The binder covered a surface of a bacterial BolA family transcriptional regulator formed by several strands and a neighbouring helix, where aromatic and aliphatic side chains lay among polar ones.

Target sequence: MTFGEIRERIERELGEGTKAHIEGMPGVTADHVQGLIVSPQFEGKTMIACHRMVMQLFNTEIASNELHAFTFKTFTPEQYEQQFQQISVPGKG

The starting binder was a nanobody: EVQLQASGGGLVQAGGSLRLSCAASGRSISDYVVAWFRQAPGKEREFVTAISGFLGSTSYTDSVKGRFTISRDNAKNTVYLEMNSLKPEDTAVYYCATLSSLGFLGSRNPLRMQYWGQGTQVTVSS

Predicted complex (target, then binder):
């Protein structure tokens, strides 16, 4: 799968307001993929549940080993915003 | 991997306005947090503002809130800083810098940037 195909499936299947960034892992071949996914659909869910919601979109490609090294971080829009606002607070780190 | 070019500095009277640009090449800013820092003579470099190239979230240090506006244009791969109601205490060299969005979310110190542009001088006269 291309990075664009992975991004498009995630954004289509996880619902309105979902945004994904998909890239290759530094220093590794193009078949190793990492991502950042922000979705309102993650609200109220555990990290494990969010991860499963994403991975289940790719069950066929995982089973065929077409997608075998995919890691990612998941956030609600509110979680991403809260993390981002910490950049302006001196002394945090 | 990413190269940054800051521009738009100059001399302006107090109460005036300037627009700084941070043009990126090599990589898309949509993958990065882009921030402005400034350093006045004899002082430490300080955070001014940042924007998420990914989602467009913004953050400002308190002293510039309401006067400065950060924005992005992903098609031009450029981040802008609109500075209004300028004061003599805004006089500094202004730097743009980036940290990958994935690196930002994993970072214990989100102000520790990966890539830095050359600075542009802003001088506000009274």
């Amino acid at each position: 799968m291309t990075f664009g195909e992975i991004r498009e499936r995630i954004e289509r299947e996880l619902g309105e307001g979902t945004k994904a960034h998909i890239e290759g892992m530094p220093g590794v071949t193009a078949d190793h993929v990492q991502g950042l996914i922000v979705s309102p659909q993650f609200e109220g869910k555990t990290m494990i549940a969010c991860h499963r919601m994403v991975m289940q979109l790719f069950n066929t490609e995982i089973a065929s080993n077409e997608l075998h090294a995919f890691t990612f971080k998941t956030f609600t829009p509110e979680q991403y915003e809260q993390q981002f606002q910490q950049i302006s607070v001196p002394g945090k780190g | 991997e990413v190269q940054l070019q800051a521009s738009g500095g100059g001399l302006v009277q107090a109460g005036g306005s300037l627009r700084l640009s941070c043009a990126a090449s090599g990589r898309s800013i949509s993958d990065y947090v882009v921030a402005w820092f400034r350093q006045a003579p004899g002082k430490e470099r300080e955070f001014v503002t940042a924007i998420s190239g990914f989602l467009g979230s913004t953050s400002y240090t308190d002293s510039v809130k309401g006067r400065f506006t950060i924005s992005r244009d992903n098609a031009k791969n450029t981040v802008y800083l609109e500075m209004n109601s300028l004061k003599p205490e805004d006089t500094a060299v202004y730097y743009c810098a980036t940290l990958s969005s994935l690196g930002f979310l994993g970072s214990r110190n989100p102000l520790r940037m990966q890539y830095w542009g050359q600075g542009t001088q802003v001088t506000v006269s009274s």

All structures and binding changes were computed, and none was measured in the laboratory. Numbering is sequential along each chain and follows no antibody scheme. Each mutant was built from, and compared with, the best design so far, and mutations were carried forward only where stated.

## Mutant 1

Phenylalanine 54 to leucine, in the binder's CDR2 loop, was predicted to benefit binding and was kept. The ring had packed against target Lys19, Ala20, Leu36, Val38 and Tyr80, and leucine retained all but Val38. A smaller hydrophobic side chain may have fitted more comfortably.

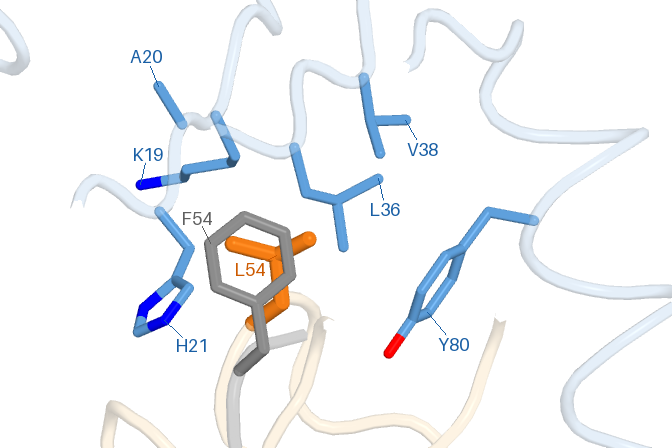
Phenylalanine 54 to leucine near target Lys19, Leu36, Val38 and Tyr80, with the old side chain gray, the new one orange and target residues blue. These views use one predicted model apiece and draw its polar contacts as dashes; a bond that most other predictions lack is treated as absent in the text.

## Mutant 2

Serine 57 to arginine, serine 100 to aspartate, leucine 102 to glutamine and glycine 106 to threonine greatly weakened predicted affinity. No reliable complex emerged. In CDR3, Leu102 had lain across target His21, Glu23, Gln34, Gly35 and Leu36. A polar replacement may have spoiled that packing, or Asp100 may have been repelled by target Glu23.

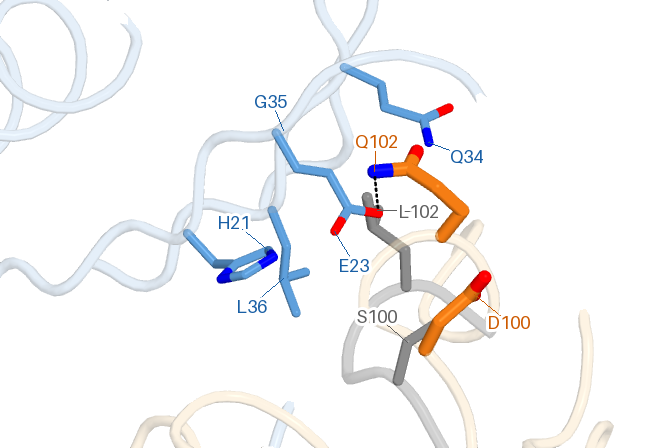
Leucine 102 to glutamine and serine 100 to aspartate beside target His21, Glu23 and Leu36.

## Mutant 3

With serine 52 to threonine, leucine 54 to isoleucine, leucine 55 to aspartate and leucine 105 to threonine installed, the modelled binder was far inferior. Its placement became uncertain. All four original residues had touched target Tyr80, and exchanging two leucines for polar residues plausibly stripped hydrophobic cover from that ring.

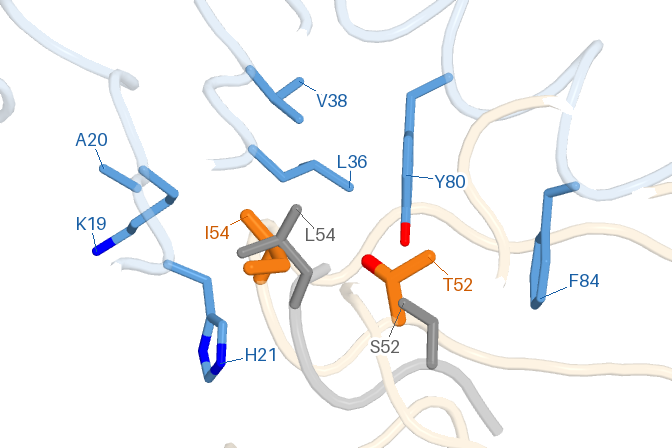
Leucine 54 to isoleucine and serine 52 to threonine near target Leu36, Tyr80 and Phe84.

## Mutant 4

Aspartate 31 to serine, serine 52 to asparagine, serine 101 to asparagine and leucine 105 to phenylalanine made little difference to predicted binding. Position 31, in CDR1, lost its hydrogen bond to target His21, while Asn52 preserved the one to target Tyr80. Phe105 kept leucine's packing partners and added a backbone hydrogen bond to target Gln83. Gains and losses may have cancelled.

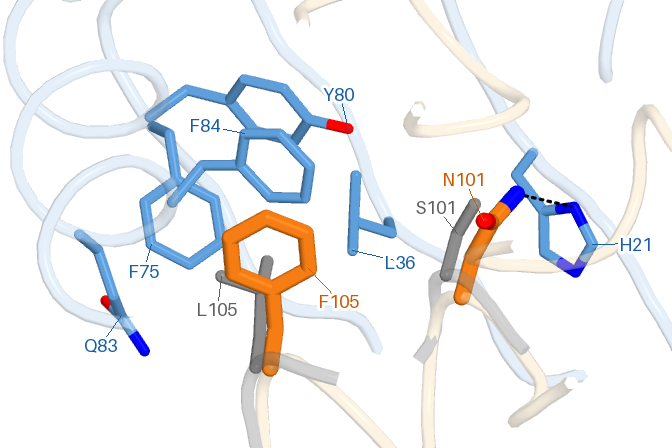
Leucine 105 to phenylalanine and serine 101 to asparagine with target His21, Phe75, Tyr80 and Gln83.

## Mutant 5

The binder was altered by serine 52 to tryptophan, leucine 55 to threonine, serine 100 to proline and serine 101 to glycine. Its predicted grip loosened sharply, and no dependable arrangement was found. Ser52 had sat against target Tyr80 and Phe84, where tryptophan may have been too bulky. Proline and glycine could also have reshaped CDR3.

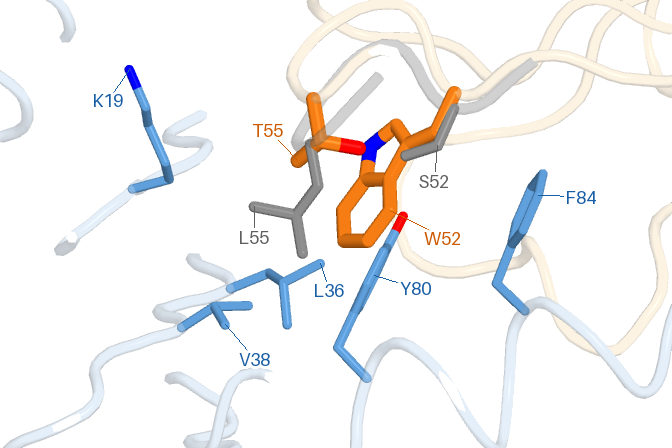
Serine 52 to tryptophan and leucine 55 to threonine, laid onto the earlier pose near target Lys19, Tyr80 and Phe84.

## Mutant 6

Leucine 111 to isoleucine, in CDR3, was predicted to be neutral for binding. Both this position and binder Pro110 lost contact with target Ile87, suggesting that this packing mattered little. Elsewhere, binder Ser59 gained a hydrogen bond to target Gln85, and binder Asp31 lost its bond to target His21.

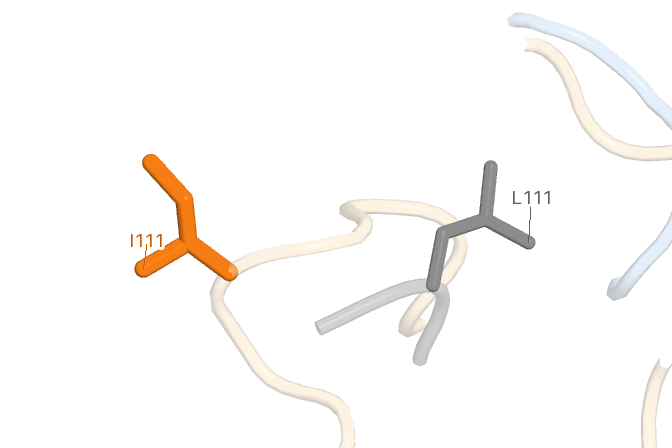
Leucine 111 to isoleucine, with the old binder laid onto the new pose and no target residue close enough to draw.

## Mutant 7

Serine 107 to methionine, also in CDR3, greatly improved predicted affinity and was kept. Serine had made no lasting contact, whereas methionine's long, flexible, nonpolar side chain reached target Phe84. Binder Phe104 also gained packing against target Leu36 and Phe75. Together these contacts apparently outweighed losses that included binder Asp31's hydrogen bond to target His21 and binder Leu54's contact with target Leu36.

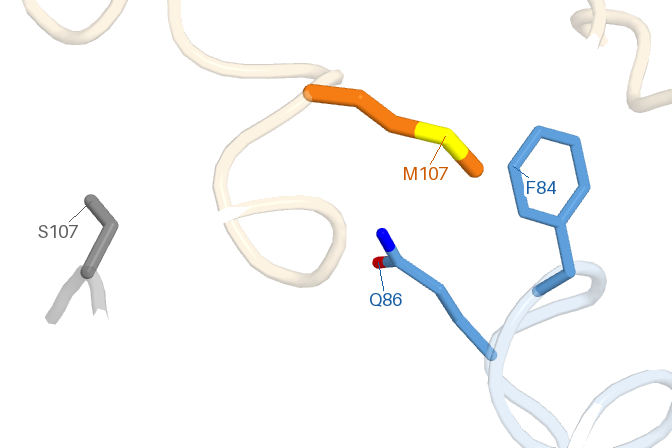
Serine 107 to methionine beside target Phe84 and Gln86, with the old binder laid onto the new pose.

## Mutant 8

Leucine 54 to asparagine, serine 59 to glycine, phenylalanine 104 to leucine and leucine 105 to tyrosine gave a far poorer binder in the prediction. Leu104 no longer reached target Leu36, Phe75 or Gln83, Asn54 traded packing for a hydrogen bond to the backbone of target Ala20, and binder Ser52 lost its bond to target Tyr80. New polar contacts, including one from Tyr105 to target Gln83, seemingly could not compensate.

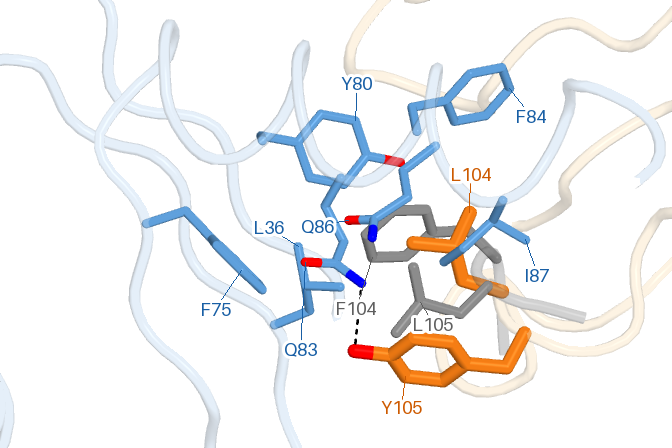
Phenylalanine 104 to leucine and leucine 105 to tyrosine among target Leu36, Phe75, Gln83 and Phe84.

## Mutant 9

Aspartate 31 to tyrosine, threonine 58 to serine, serine 100 to aspartate and leucine 102 to isoleucine amounted to a large loss in predicted binding. Positions 31, 58 and 102 kept their partners, but Asp100 placed a negative charge beside target Glu23, where serine had formed a hydrogen bond. Repulsion was a plausible cause. The binder also shifted, breaking the bond from its Ser52 to target Tyr80.

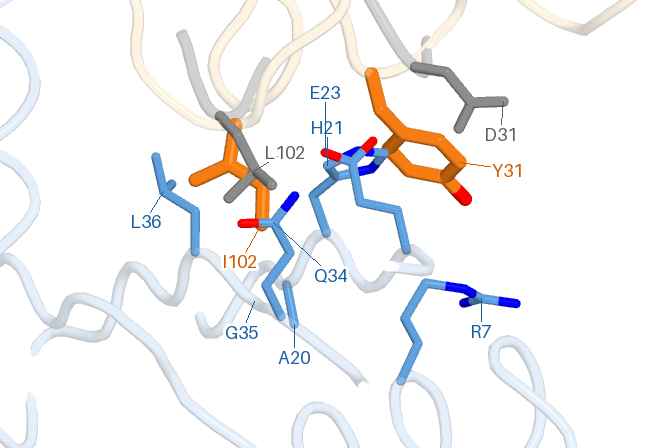
Leucine 102 to isoleucine and aspartate 31 to tyrosine near target His21, Glu23 and Leu36.

## Mutant 10

Aspartate 31 to proline, serine 52 to isoleucine, serine 59 to tyrosine and phenylalanine 104 to arginine greatly loosened the modelled grip. Phe104 had packed among target Leu36, Phe75, Tyr80, Gln83 and Phe84, a largely hydrophobic site poorly suited to a charge, and arginine made no stable contact. Ile52 could not hydrogen bond to target Tyr80. Tyr59 gained a bond to target Glu81, but the binder shifted and lost others.

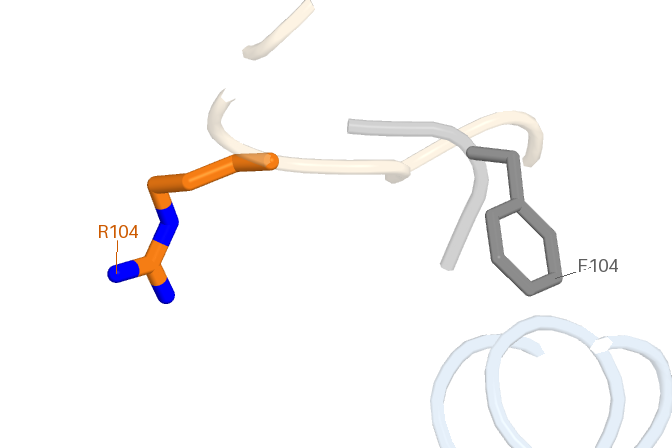
Phenylalanine 104 to arginine, with the old binder laid onto the new pose and no target residue within drawing range.

## Mutant 11

Leucine 105 to arginine was expected to be neutral for binding. Leucine had packed on target Gln83 and made a backbone hydrogen bond to target Gln86. Arginine instead hydrogen bonded to Gln83 and lay against target Phe75 and Ile87, but approached the positive charge of target Lys73, which may have offset any gain.

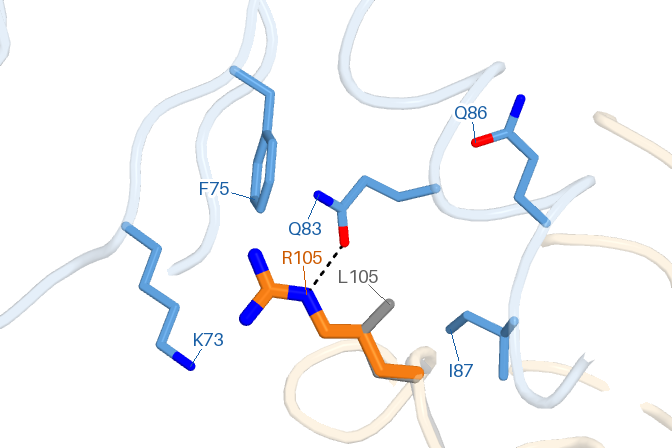
Leucine 105 to arginine among target Lys73, Phe75, Gln83 and Ile87.

## Mutant 12

Aspartate 31 to phenylalanine, leucine 54 to methionine, leucine 55 to serine and serine 57 to proline weakened predicted affinity. Met54 touched more of the target, but Ser55 only grazed target Lys19, giving up leucine's packing on target Val38 and Tyr80. Pro57 could not keep serine's hydrogen bond to target Glu81. Either loss could have contributed.

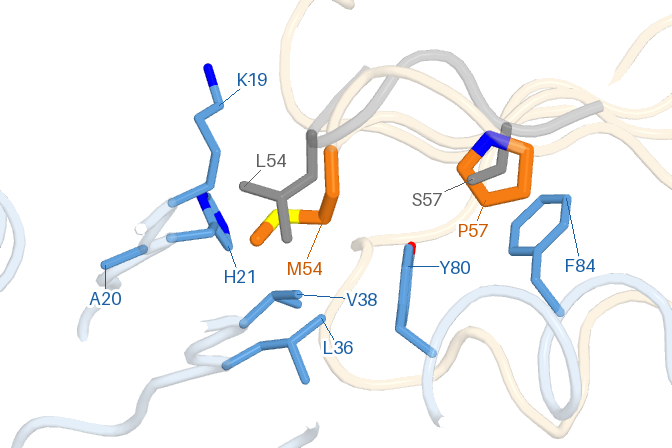
Leucine 54 to methionine and serine 57 to proline near target Lys19, Leu36, Tyr80 and Phe84.

## Mutant 13

With isoleucine 51 to serine, serine 52 to aspartate, leucine 99 to isoleucine and leucine 105 to arginine installed, the binder was predicted to be superior, and all four were kept. Asp52 retained the hydrogen bond to target Tyr80, while positions 51 and 99 had little or no contact. Binder Arg108 gained a hydrogen bond to the backbone of target Phe84, and binder Leu54 and Leu55 picked up target Leu36 and Pro77, respectively. Arg105 alone had been neutral, so the improvement may have reflected a joint settling of the loops.

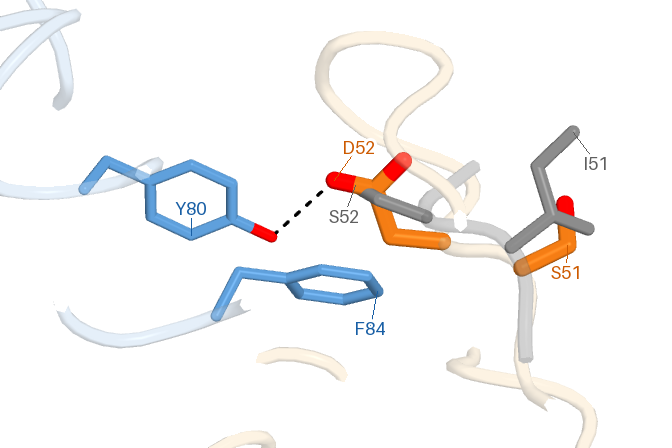
Serine 52 to aspartate and isoleucine 51 to serine beside target Tyr80 and Phe84.

## Mutant 14

Aspartate 52 to tryptophan, leucine 54 to valine, arginine 105 to phenylalanine and arginine 108 to tyrosine were a severe setback for predicted binding. The binder could not be placed with confidence. Tryptophan may again have crowded target Tyr80 and Phe84, and replacing Arg108 probably sacrificed its hydrogen bonds to target Phe84 and Gln86.

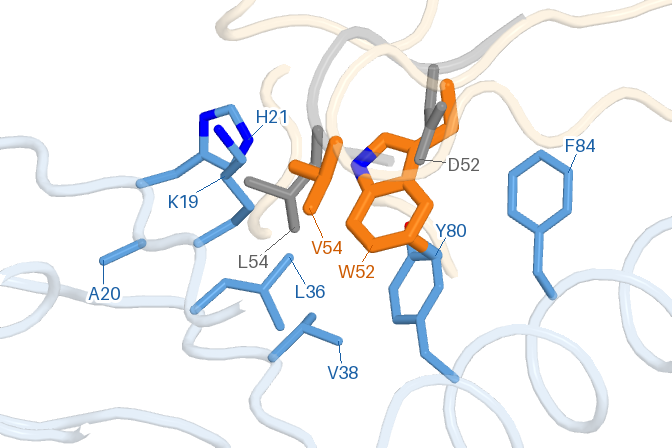
Leucine 54 to valine and aspartate 52 to tryptophan near target Leu36, Tyr80 and Phe84.

## Mutant 15

Leucine 54 to phenylalanine restored the original residue and loosened the predicted grip. Position 54 regained target Val38 and added a backbone hydrogen bond to target Lys19, but binder Leu55 lost target Pro77 and binder Arg105 lost target Phe75. These contacts did not fully explain the result, although it agreed with the first mutant in favoring leucine.

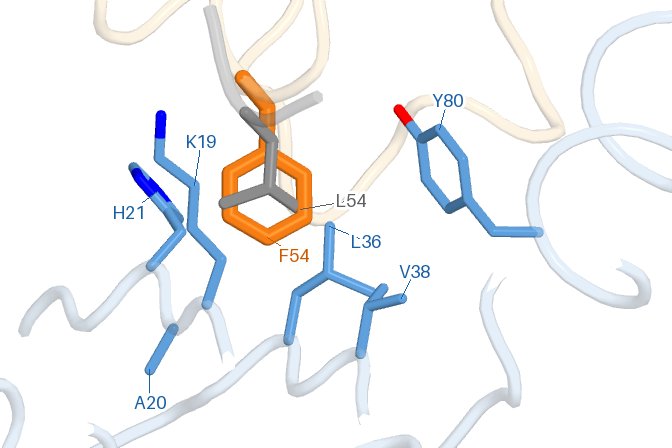
Leucine 54 to phenylalanine among target Lys19, Leu36, Val38 and Tyr80.

## Mutant 16

Leucine 55 to isoleucine, serine 57 to arginine, serine 101 to asparagine and leucine 102 to methionine were together predicted to be neutral for binding. Arg57 formed a salt bridge with target Glu81, Asn101 hydrogen bonded to target His21, and Met102 preserved leucine's packing. Ile55 lost target Val38 and Pro77, perhaps cancelling the gains.

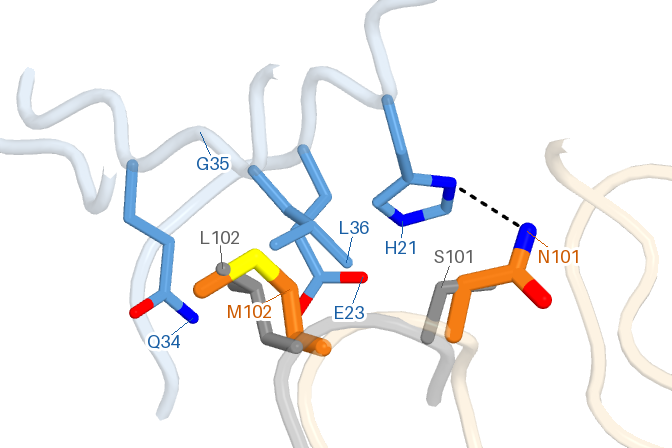
Leucine 102 to methionine and serine 101 to asparagine beside target His21, Glu23 and Leu36.

## Mutant 17

Serine 59 to histidine, in CDR2, weakened predicted affinity. Both residues packed on target Phe84, but the larger ring may have disturbed the neighbouring loop. Binder Arg108 lost its hydrogen bond to the Phe84 backbone and binder Arg105 left target Phe75, despite new CDR3 packing on target Ile87.

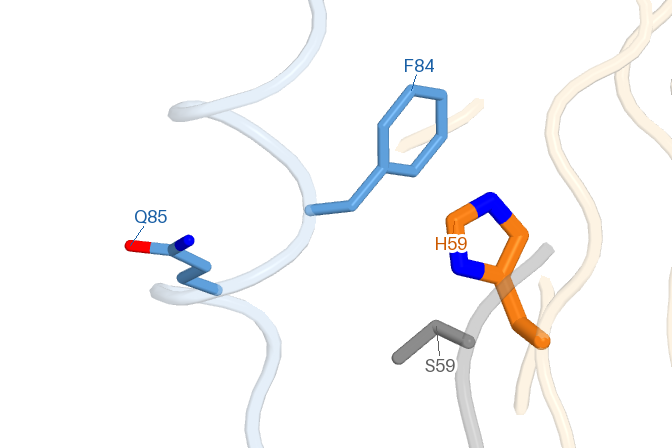
Serine 59 to histidine beside target Phe84 and Gln85.

## What the predictions favor

The best design was mutant 13, which had a confidently modelled interface and was predicted to bind far better than the starting nanobody. It carried Ser51, Asp52, Leu54, Ile99, Arg105 and Met107.

Its sequence was: EVQLQASGGGLVQAGGSLRLSCAASGRSISDYVVAWFRQAPGKEREFVTASDGLLGSTSYTDSVKGRFTISRDNAKNTVYLEMNSLKPEDTAVYYCATISSLGFRGMRNPLRMQYWGQGTQVTVSS

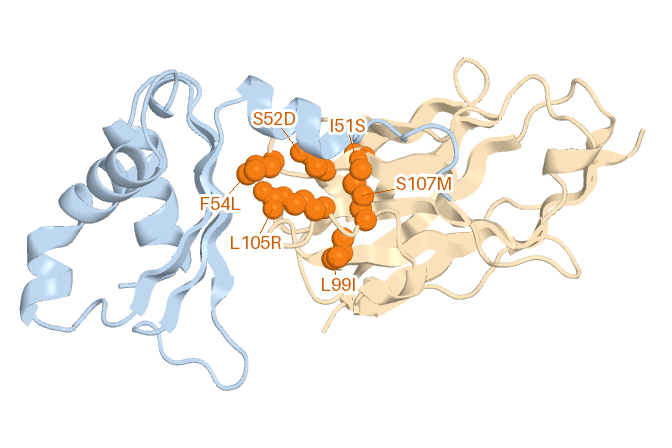
The final complex, with the target pale blue, the binder pale orange and side chains that differ from the start as orange spheres.

The predictions favor hydrophobic cover over target Tyr80, Phe84 and the adjoining strands. On the binder, the clearest preferences are methionine at 107 and leucine over phenylalanine at 54. Grouped mutations suggest, less firmly, an aromatic ring at 104 and aliphatic side chains at 55 and 102.

Around this core, they favor a compact polar residue at binder position 52 to hydrogen bond with target Tyr80, a partner for target Glu81 at 57, serine at 59 and 100, and arginine at 108 to reach the target's Phe84 backbone. Position 105 appears tolerant. The changes to avoid are bulk at 52 or 59, a negative charge at 100 beside target Glu23, and polar or charged replacements for the hydrophobic core.